The target is a pyridoxamine 5'-phosphate oxidase N-terminal domain-containing protein from Pseudomonadota: MPEAHMARVRELLAGHSTITLATVHEGHSWAAAVFYASDADLNLYFVSDLKTRHGRDLHHDARVTGAVNHDVSTWGEVIGLQIEGRAVVLEGEGRLNALDTYLKKFPDVQRLFDKPKDASERVIAERLQRAPFWRLTPSWLRLIDSTKGFGWKWETPLPL

The starting binder is a 126-residue nanobody: QVQLVESGGGLVQAGDSLRLSCAASGRTKFITLMAWFRQAPGKEREFVAAINWLDGSTYYADSVRGRFTISKDNAKNTVNLRMNSLKSEDTAIYYCAAEALGIVPEEFRESDFNYWGQGTQVTVSS

Co-folded model of the target and the binder:
Amino acid sequence: MPEAHMARVRELLAGHSTITLATVHEGHSWAAAVFYASDADLNLYFVSDLKTRHGRDLHHDARVTGAVNHDVSTWGEVIGLQIEGRAVVLEGEGRLNALDTYLKKFPDVQRLFDKPKDASERVIAERLQRAPFWRLTPSWLRLIDSTKGFGWKWETPLPL
Amino acid sequence: QVQLVESGGGLVQAGDSLRLSCAASGRTKFITLMAWFRQAPGKEREFVAAINWLDGSTYYADSVRGRFTISKDNAKNTVNLRMNSLKSEDTAIYYCAAEALGIVPEEFRESDFNYWGQGTQVTVSS
């Protein structure tokens, strides 16, 4: 059963492109959506400027929660993931791994990064090469899947 | 590939209103940010307004705050710029721009945007 639920979580993360992060600083919460890519350990990698509100919040306090959902028209269609963890800026080999993972998820970005067609695309590729990458390391998750019944959920601390 | 097409430019009198639209087509699902820039004769292209496609947050240059409103229509993949209380200083070519690398920038510089439209002329006569 836990293996089946974890496989479902990995499928959901692979099939979705954005996560809404909730950050906190001095008792004030903030929400910001980012594109992400995940790895087998459920780390989430995203690209964001260091000086964004959520970036400054996370620099002060790395604790974060996040939700992965898409809009649905009925409660019986709700499938989503809630994650708690910590998010930090990556450097060195960690950043290179995050970039590689991100590019594998987004083939259009991968092509532009690897094979820019002209000077304009080379400038754009340079922007991505310098961009800050973050890793959200999960410590808790909740899977919600209404197709398995009203109010169905599965929760676990991470790592297993 | 994202293609951007602006429309709605024209000649108006000072004090009038005008609405610009920008239609995005192609591989639009990775768009993070859409923006308007403008370039007056003999000047550098400058930021006007932006909207975060993911959460709907809006941003304005000081010169247009309170007069211009940016909005989006997800169903049509369009962004609109409603320009009220137009001044002769608003005369420019207006460009639509999009960011589609998934990078969330802090500032809205020309270099932060991957795709550009051809521009639409707005002329405000005194």

Residues are numbered sequentially along each chain, without an antibody scheme. None of these nanobodies has been made or assayed, so every structure and binding effect is a prediction.

The target site spans strands bearing Thr18, Ala33 to Phe35 and Val47, a polar loop around Asp49 and Lys51, and helices bearing Tyr102, Asp108, Val109, Ile124, Arg127 and Leu128. The starting nanobody sets Phe30 of CDR1 and Leu54 of CDR2 against target Phe35, while CDR3 reaches from the polar loop to the helices. Each design is compared with the reference, the best design so far.

The first design carries D112T in CDR3, where the backbone of Asp112 hydrogen-bonds to target Arg127. Predicted binding is weaker, and the mutation is dropped. The variant cannot be placed reliably, but losing a negative charge near the arginine is a plausible cost.

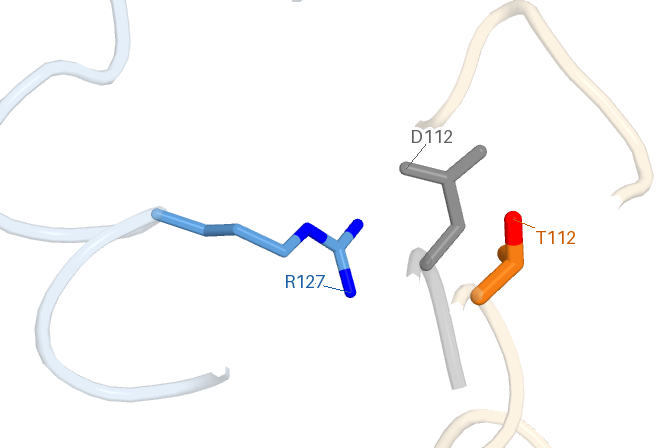
D112T beside target Arg127, with the old side chain gray, the new one orange and the target blue. The close-ups each come from a single predicted structure, whose polar contacts are dashed; only those that persist from model to model count as bonds in the text.

T32D/D55L/I103H changes all three CDRs. Thr32 grazes target Phe35, Asp55 grazes Ala32 and Ala33, and Ile103 nestles against target Val47, Arg127, Leu128 and Ala131. The combination is computed to be strongly unfavorable, with no dependable pose. Polar histidine may suit that largely hydrophobic patch poorly, though any of the mutations could contribute.

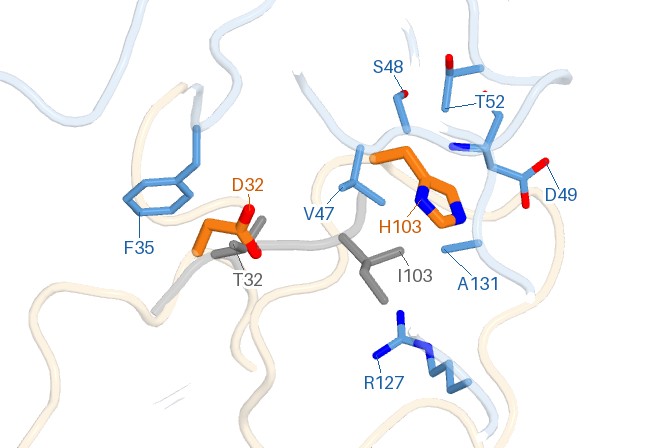
I103H and T32D with target residues including Phe35, Val47 and Arg127.

G102F puts a ring on a CDR3 glycine that lightly contacts target Phe35, Val47 and Tyr102. Predicted binding is much weaker, and the binding geometry becomes uncertain. There may be too little room for phenylalanine.

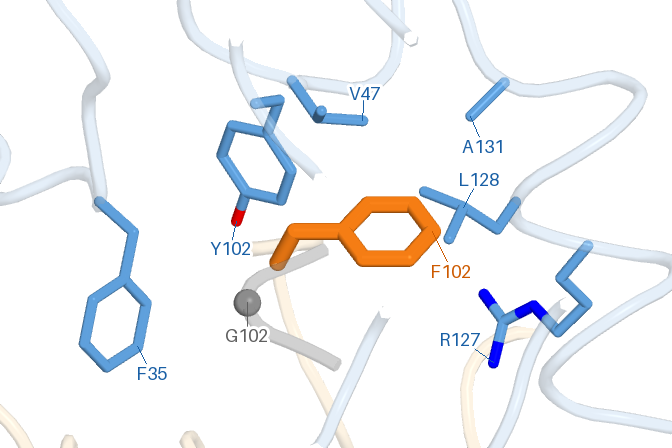
G102F among target Phe35, Val47, Tyr102 and Leu128.

G102R gives the same glycine a long, flexible, charged side chain. This too is computed to be very unfavorable and yields no trustworthy complex. Two such different replacements suggest a need for glycine's small size or backbone freedom.

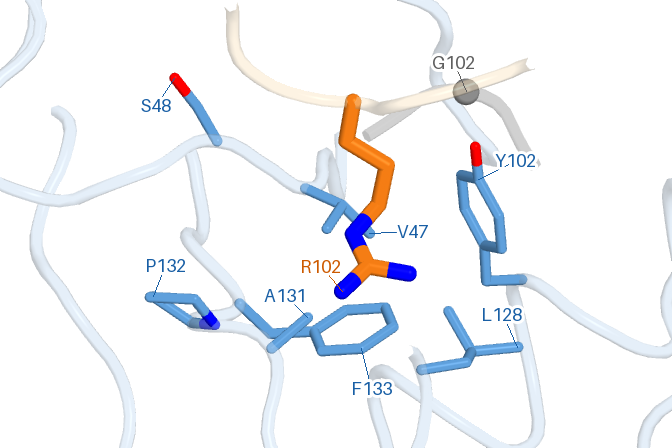
G102R near target Val47, Tyr102, Leu128 and Phe133.

E106D shortens a CDR3 acid that rests on target Asp49 and Lys51 and hydrogen-bonds to Asp49 through its backbone. Predicted binding is stronger, making this the reference. Asp106 keeps those contacts and adds packing against target Thr52 and a hydrogen bond to the Lys51 backbone, while binder Val104 gains a backbone bond with target Val47. The closer fit appears to outweigh repulsion from Asp49 and a lost salt bridge between binder Glu99 and target Arg127.

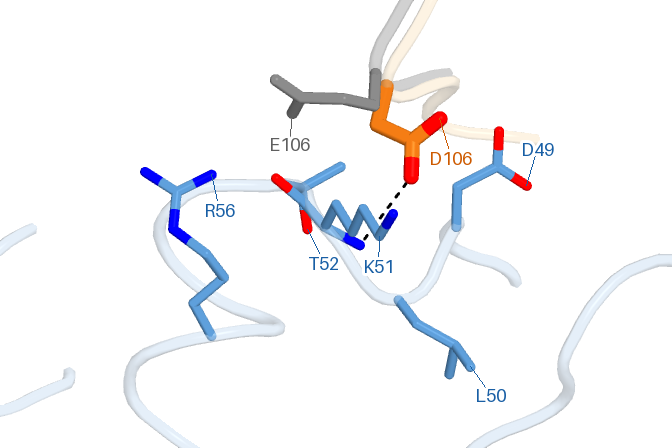
E106D against target Asp49, Lys51 and Thr52.

R27K/D106K replaces that aspartate along with Arg27 of CDR1, which forms a salt bridge with target Asp108. The pair is computed to be highly unfavorable, and its contacts cannot be read with confidence. Lysine at 106 might be repelled by target Lys51, and lysine at 27 might not reproduce arginine's bridge.

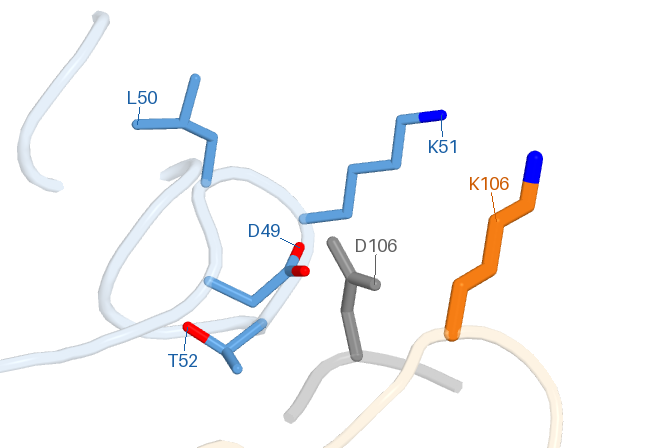
D106K beside target Asp49, Lys51 and Thr52.

N114V alters a CDR3 asparagine lying against target Ile124. The mutation is computed to be favorable and joins E106D in the reference. Val114 contacts both Leu112 and Ile124 of the target, and these hydrocarbon side chains probably prefer valine to a polar amide.

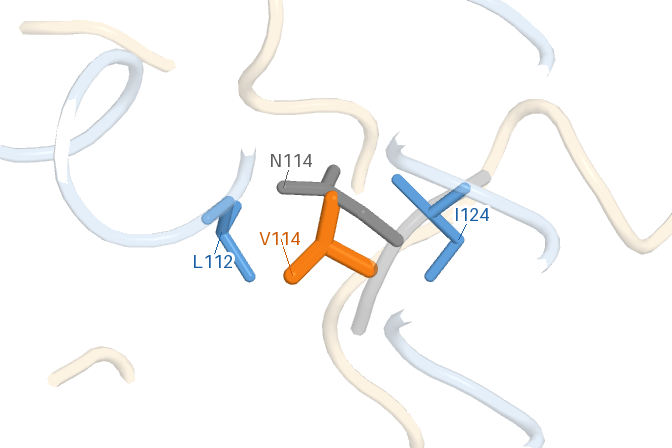
N114V with target Leu112 and Ile124.

In L54Q/D112Q/V114L, the outgoing Leu54 covers target Thr18, Ala33 and Phe35, Asp112 now has a salt bridge to target Arg127, and Val114 has the contacts just described. Predicted binding is far weaker, with no clear pose. Lost hydrophobic contact, lost charge and crowding are all possible, and this design cannot separate them.

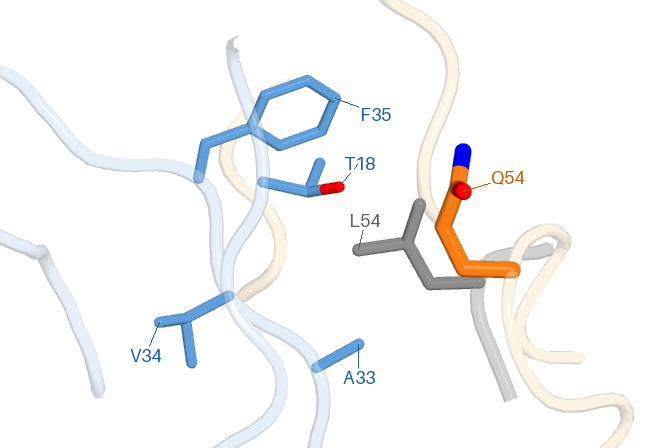
L54Q over target Thr18, Ala33, Val34 and Phe35.

D106E/F113Y restores glutamate beside the target's polar loop and adds a hydroxyl to Phe113, which skims target Ile124. Together they are computed to be strongly unfavorable, leaving the placement unresolved. Undoing E106D probably costs something, but the starting design has a defined pose with glutamate, so Tyr113 may share the blame.

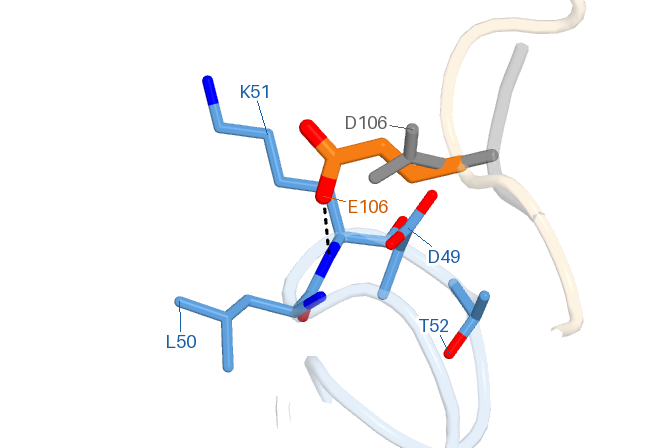
D106E next to target Asp49, Lys51 and Thr52.

L101N/G102F revisits the glycine and changes Leu101, which leans on target Ile124 and hydrogen-bonds through its backbone to target Tyr102. Much weaker binding is predicted, without a reliable complex. G102F does this alone, so little can be learned about the asparagine.

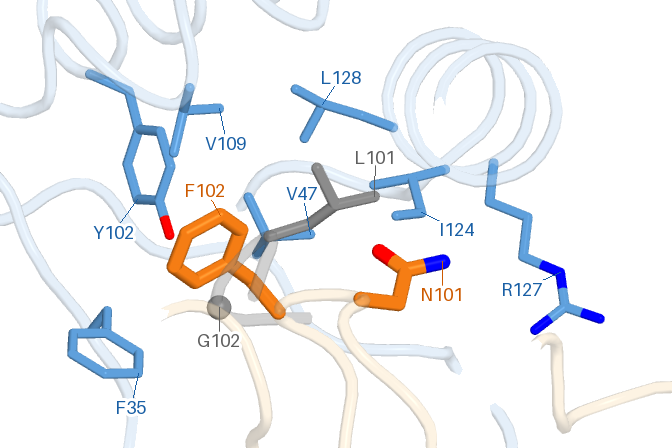
L101N and G102F amid target Phe35, Val47, Tyr102 and Ile124.

P105S replaces a CDR3 proline in glancing contact with target Asp49, Thr52 and Arg127. The change is computed to be unfavorable. Ser105 hydrogen-bonds to Asp49, but binder Asp106 loses its own contacts with that residue. The new bond seems not to repay the disturbance next door.

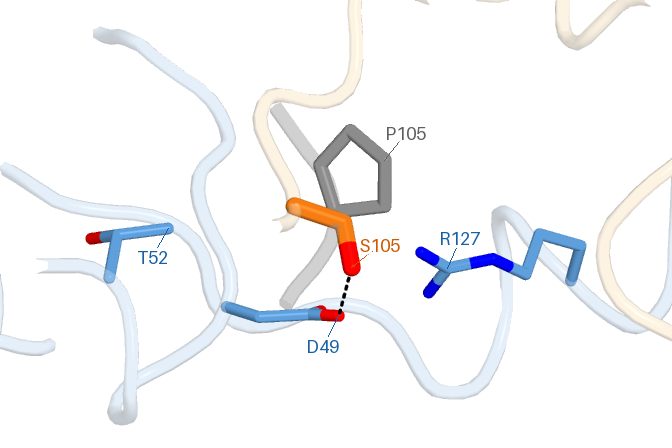
P105S with target Asp49, Thr52 and Arg127.

Next comes I31L/I103L/V104S. Ile31 brushes target Phe35, and Ile103 occupies the patch around target Val47 and Leu128. Val104 pairs its backbone with target Val47 and Asp49 while touching Ser48, Thr52 and His54. Predicted binding is stronger, and all three mutations enter the reference.

The pose shifts. Leu103 holds target Val47, Arg127 and Leu128, Ser104 makes only faint contact, and Leu31 has no steady partner. Binder Asp55 gains a hydrogen bond to the target Ala33 backbone, and Leu101 moves from target Ile124 and Tyr102 to Val109. The gain may come from this reseating, and no single mutation can be credited.

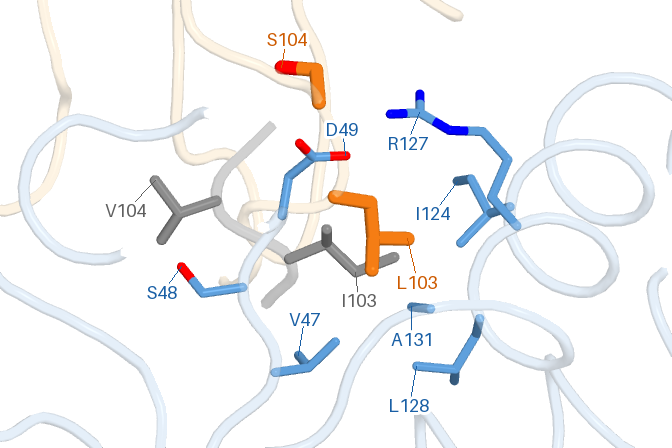
I103L and V104S near target Val47, Asp49, Arg127 and Leu128.

K29F/L54F places rings at Lys29, on the fringe of target Phe35, and at Leu54, which sits on target Thr18, Ala33 and Phe35. The result is computed to be very unfavorable, and no convincing pose emerges. Phenylalanine may be too bulky at 54, although position 29 could also matter.

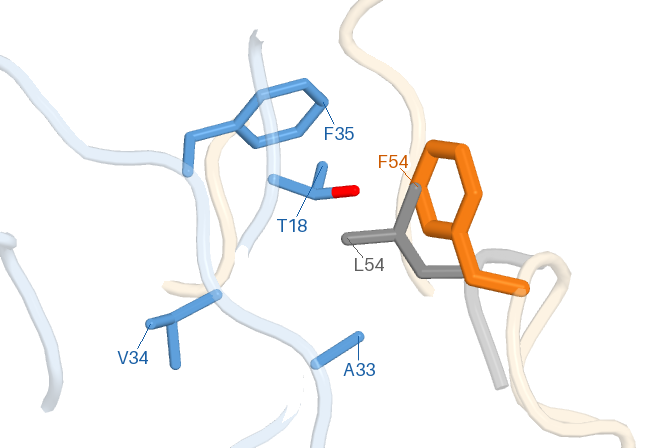
L54F over target Thr18, Ala33, Val34 and Phe35.

W53M/E107D changes Trp53 of CDR2, which has no lasting target contact, and Glu107 of CDR3, which forms a salt bridge with target Lys51. Stronger binding is predicted, and this design becomes the reference. Neither new residue steadily touches the target and the bridge is gone, so the contacts do not explain the gain.

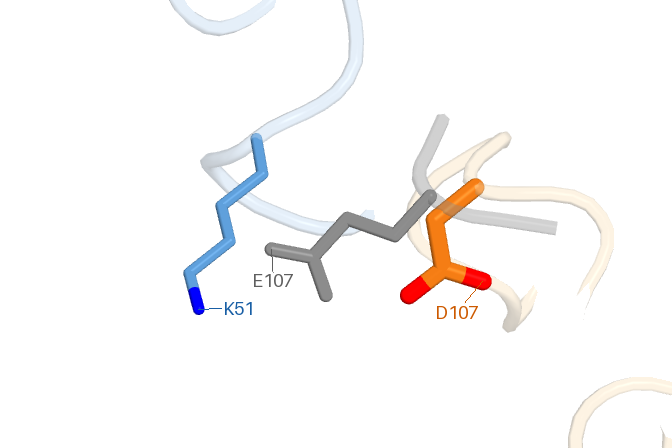
E107D and target Lys51.

L101D puts an acid in place of the leucine now resting on target Val109. Predicted binding is far weaker, and the nanobody has no well-defined position. Burying a charge against a hydrophobic surface is the likely penalty.

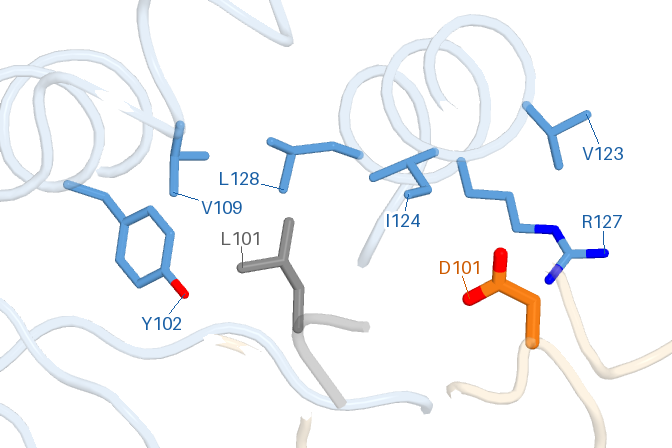
L101D among target Tyr102, Val109, Ile124 and Leu128.

In N52S/A100V/P105S, Asn52 has no steady target partner, Ala100 just reaches target Ile124, and Pro105 now lies against target Asp49 and Lys51. Predicted binding is essentially unchanged, so the reference stays. Val100 packs against Ile124 and Ser105 keeps proline's partners, while binder Asp106 gains a salt bridge to target Arg56 and Leu103 loses target Val47. The other mutations or the shifted pose may offset the earlier cost of P105S.

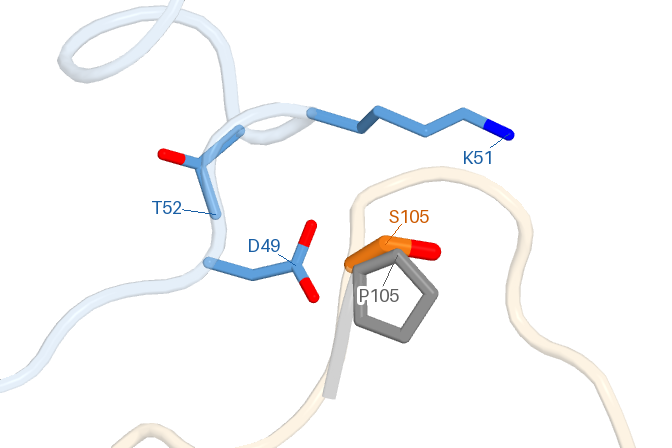
P105S beside target Asp49, Lys51 and Thr52.

L101N/D112Y replaces the leucine on target Val109 and the aspartate whose backbone bonds to target Arg127. It is computed to be strongly unfavorable, with no pose firm enough to interpret. Either loss could be responsible, since single mutations at both positions also weaken predicted binding.

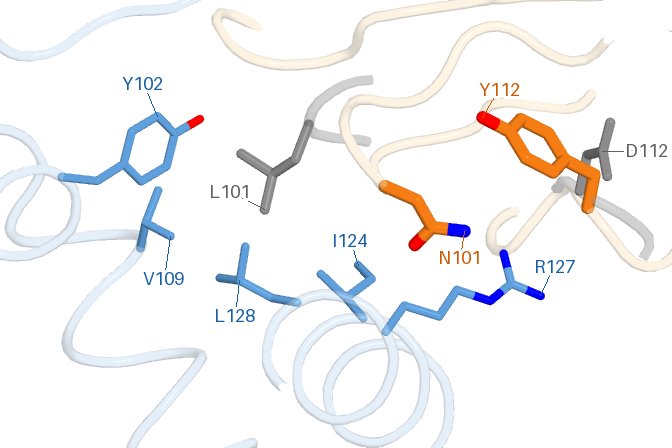
L101N and D112Y with target Val109, Ile124 and Arg127.

The best design overall is I31L/W53M/I103L/V104S/E106D/E107D/N114V, with a confidently modelled interface and much stronger predicted binding than the start: QVQLVESGGGLVQAGDSLRLSCAASGRTKFLTLMAWFRQAPGKEREFVAAINMLDGSTYYADSVRGRFTISKDNAKNTVNLRMNSLKSEDTAIYYCAAEALGLSPDDFRESDFVYWGQGTQVTVSS

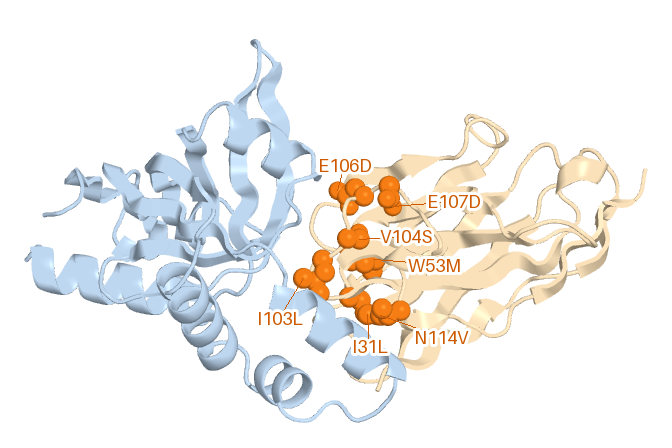
The final complex, with the target pale blue, the binder pale orange and the mutated side chains as orange spheres.

The predictions favor a binder that covers this target's hydrophobic patches with closely fitting side chains. Binder Phe30 and Leu54 lie around target Phe35, Leu101 meets Val109, Leu103 meets Val47 and Leu128, and Val114 meets Val123 and Ile124. Single mutations support a nonpolar residue at 101 and 114, whereas the evidence at 54 and 103 comes from combinations, and Phe30 is never varied.

Around these, the predictions favor the short acid Asp106 at the target's polar loop, Asp112 near target Arg127, glycine at 102 and, less firmly, proline at 105 and Arg27 beside target Asp108. They argue against bulk at 102 and an acid at 101, and more tentatively against a polar or aromatic residue at 54, histidine at 103 and lysine at 106.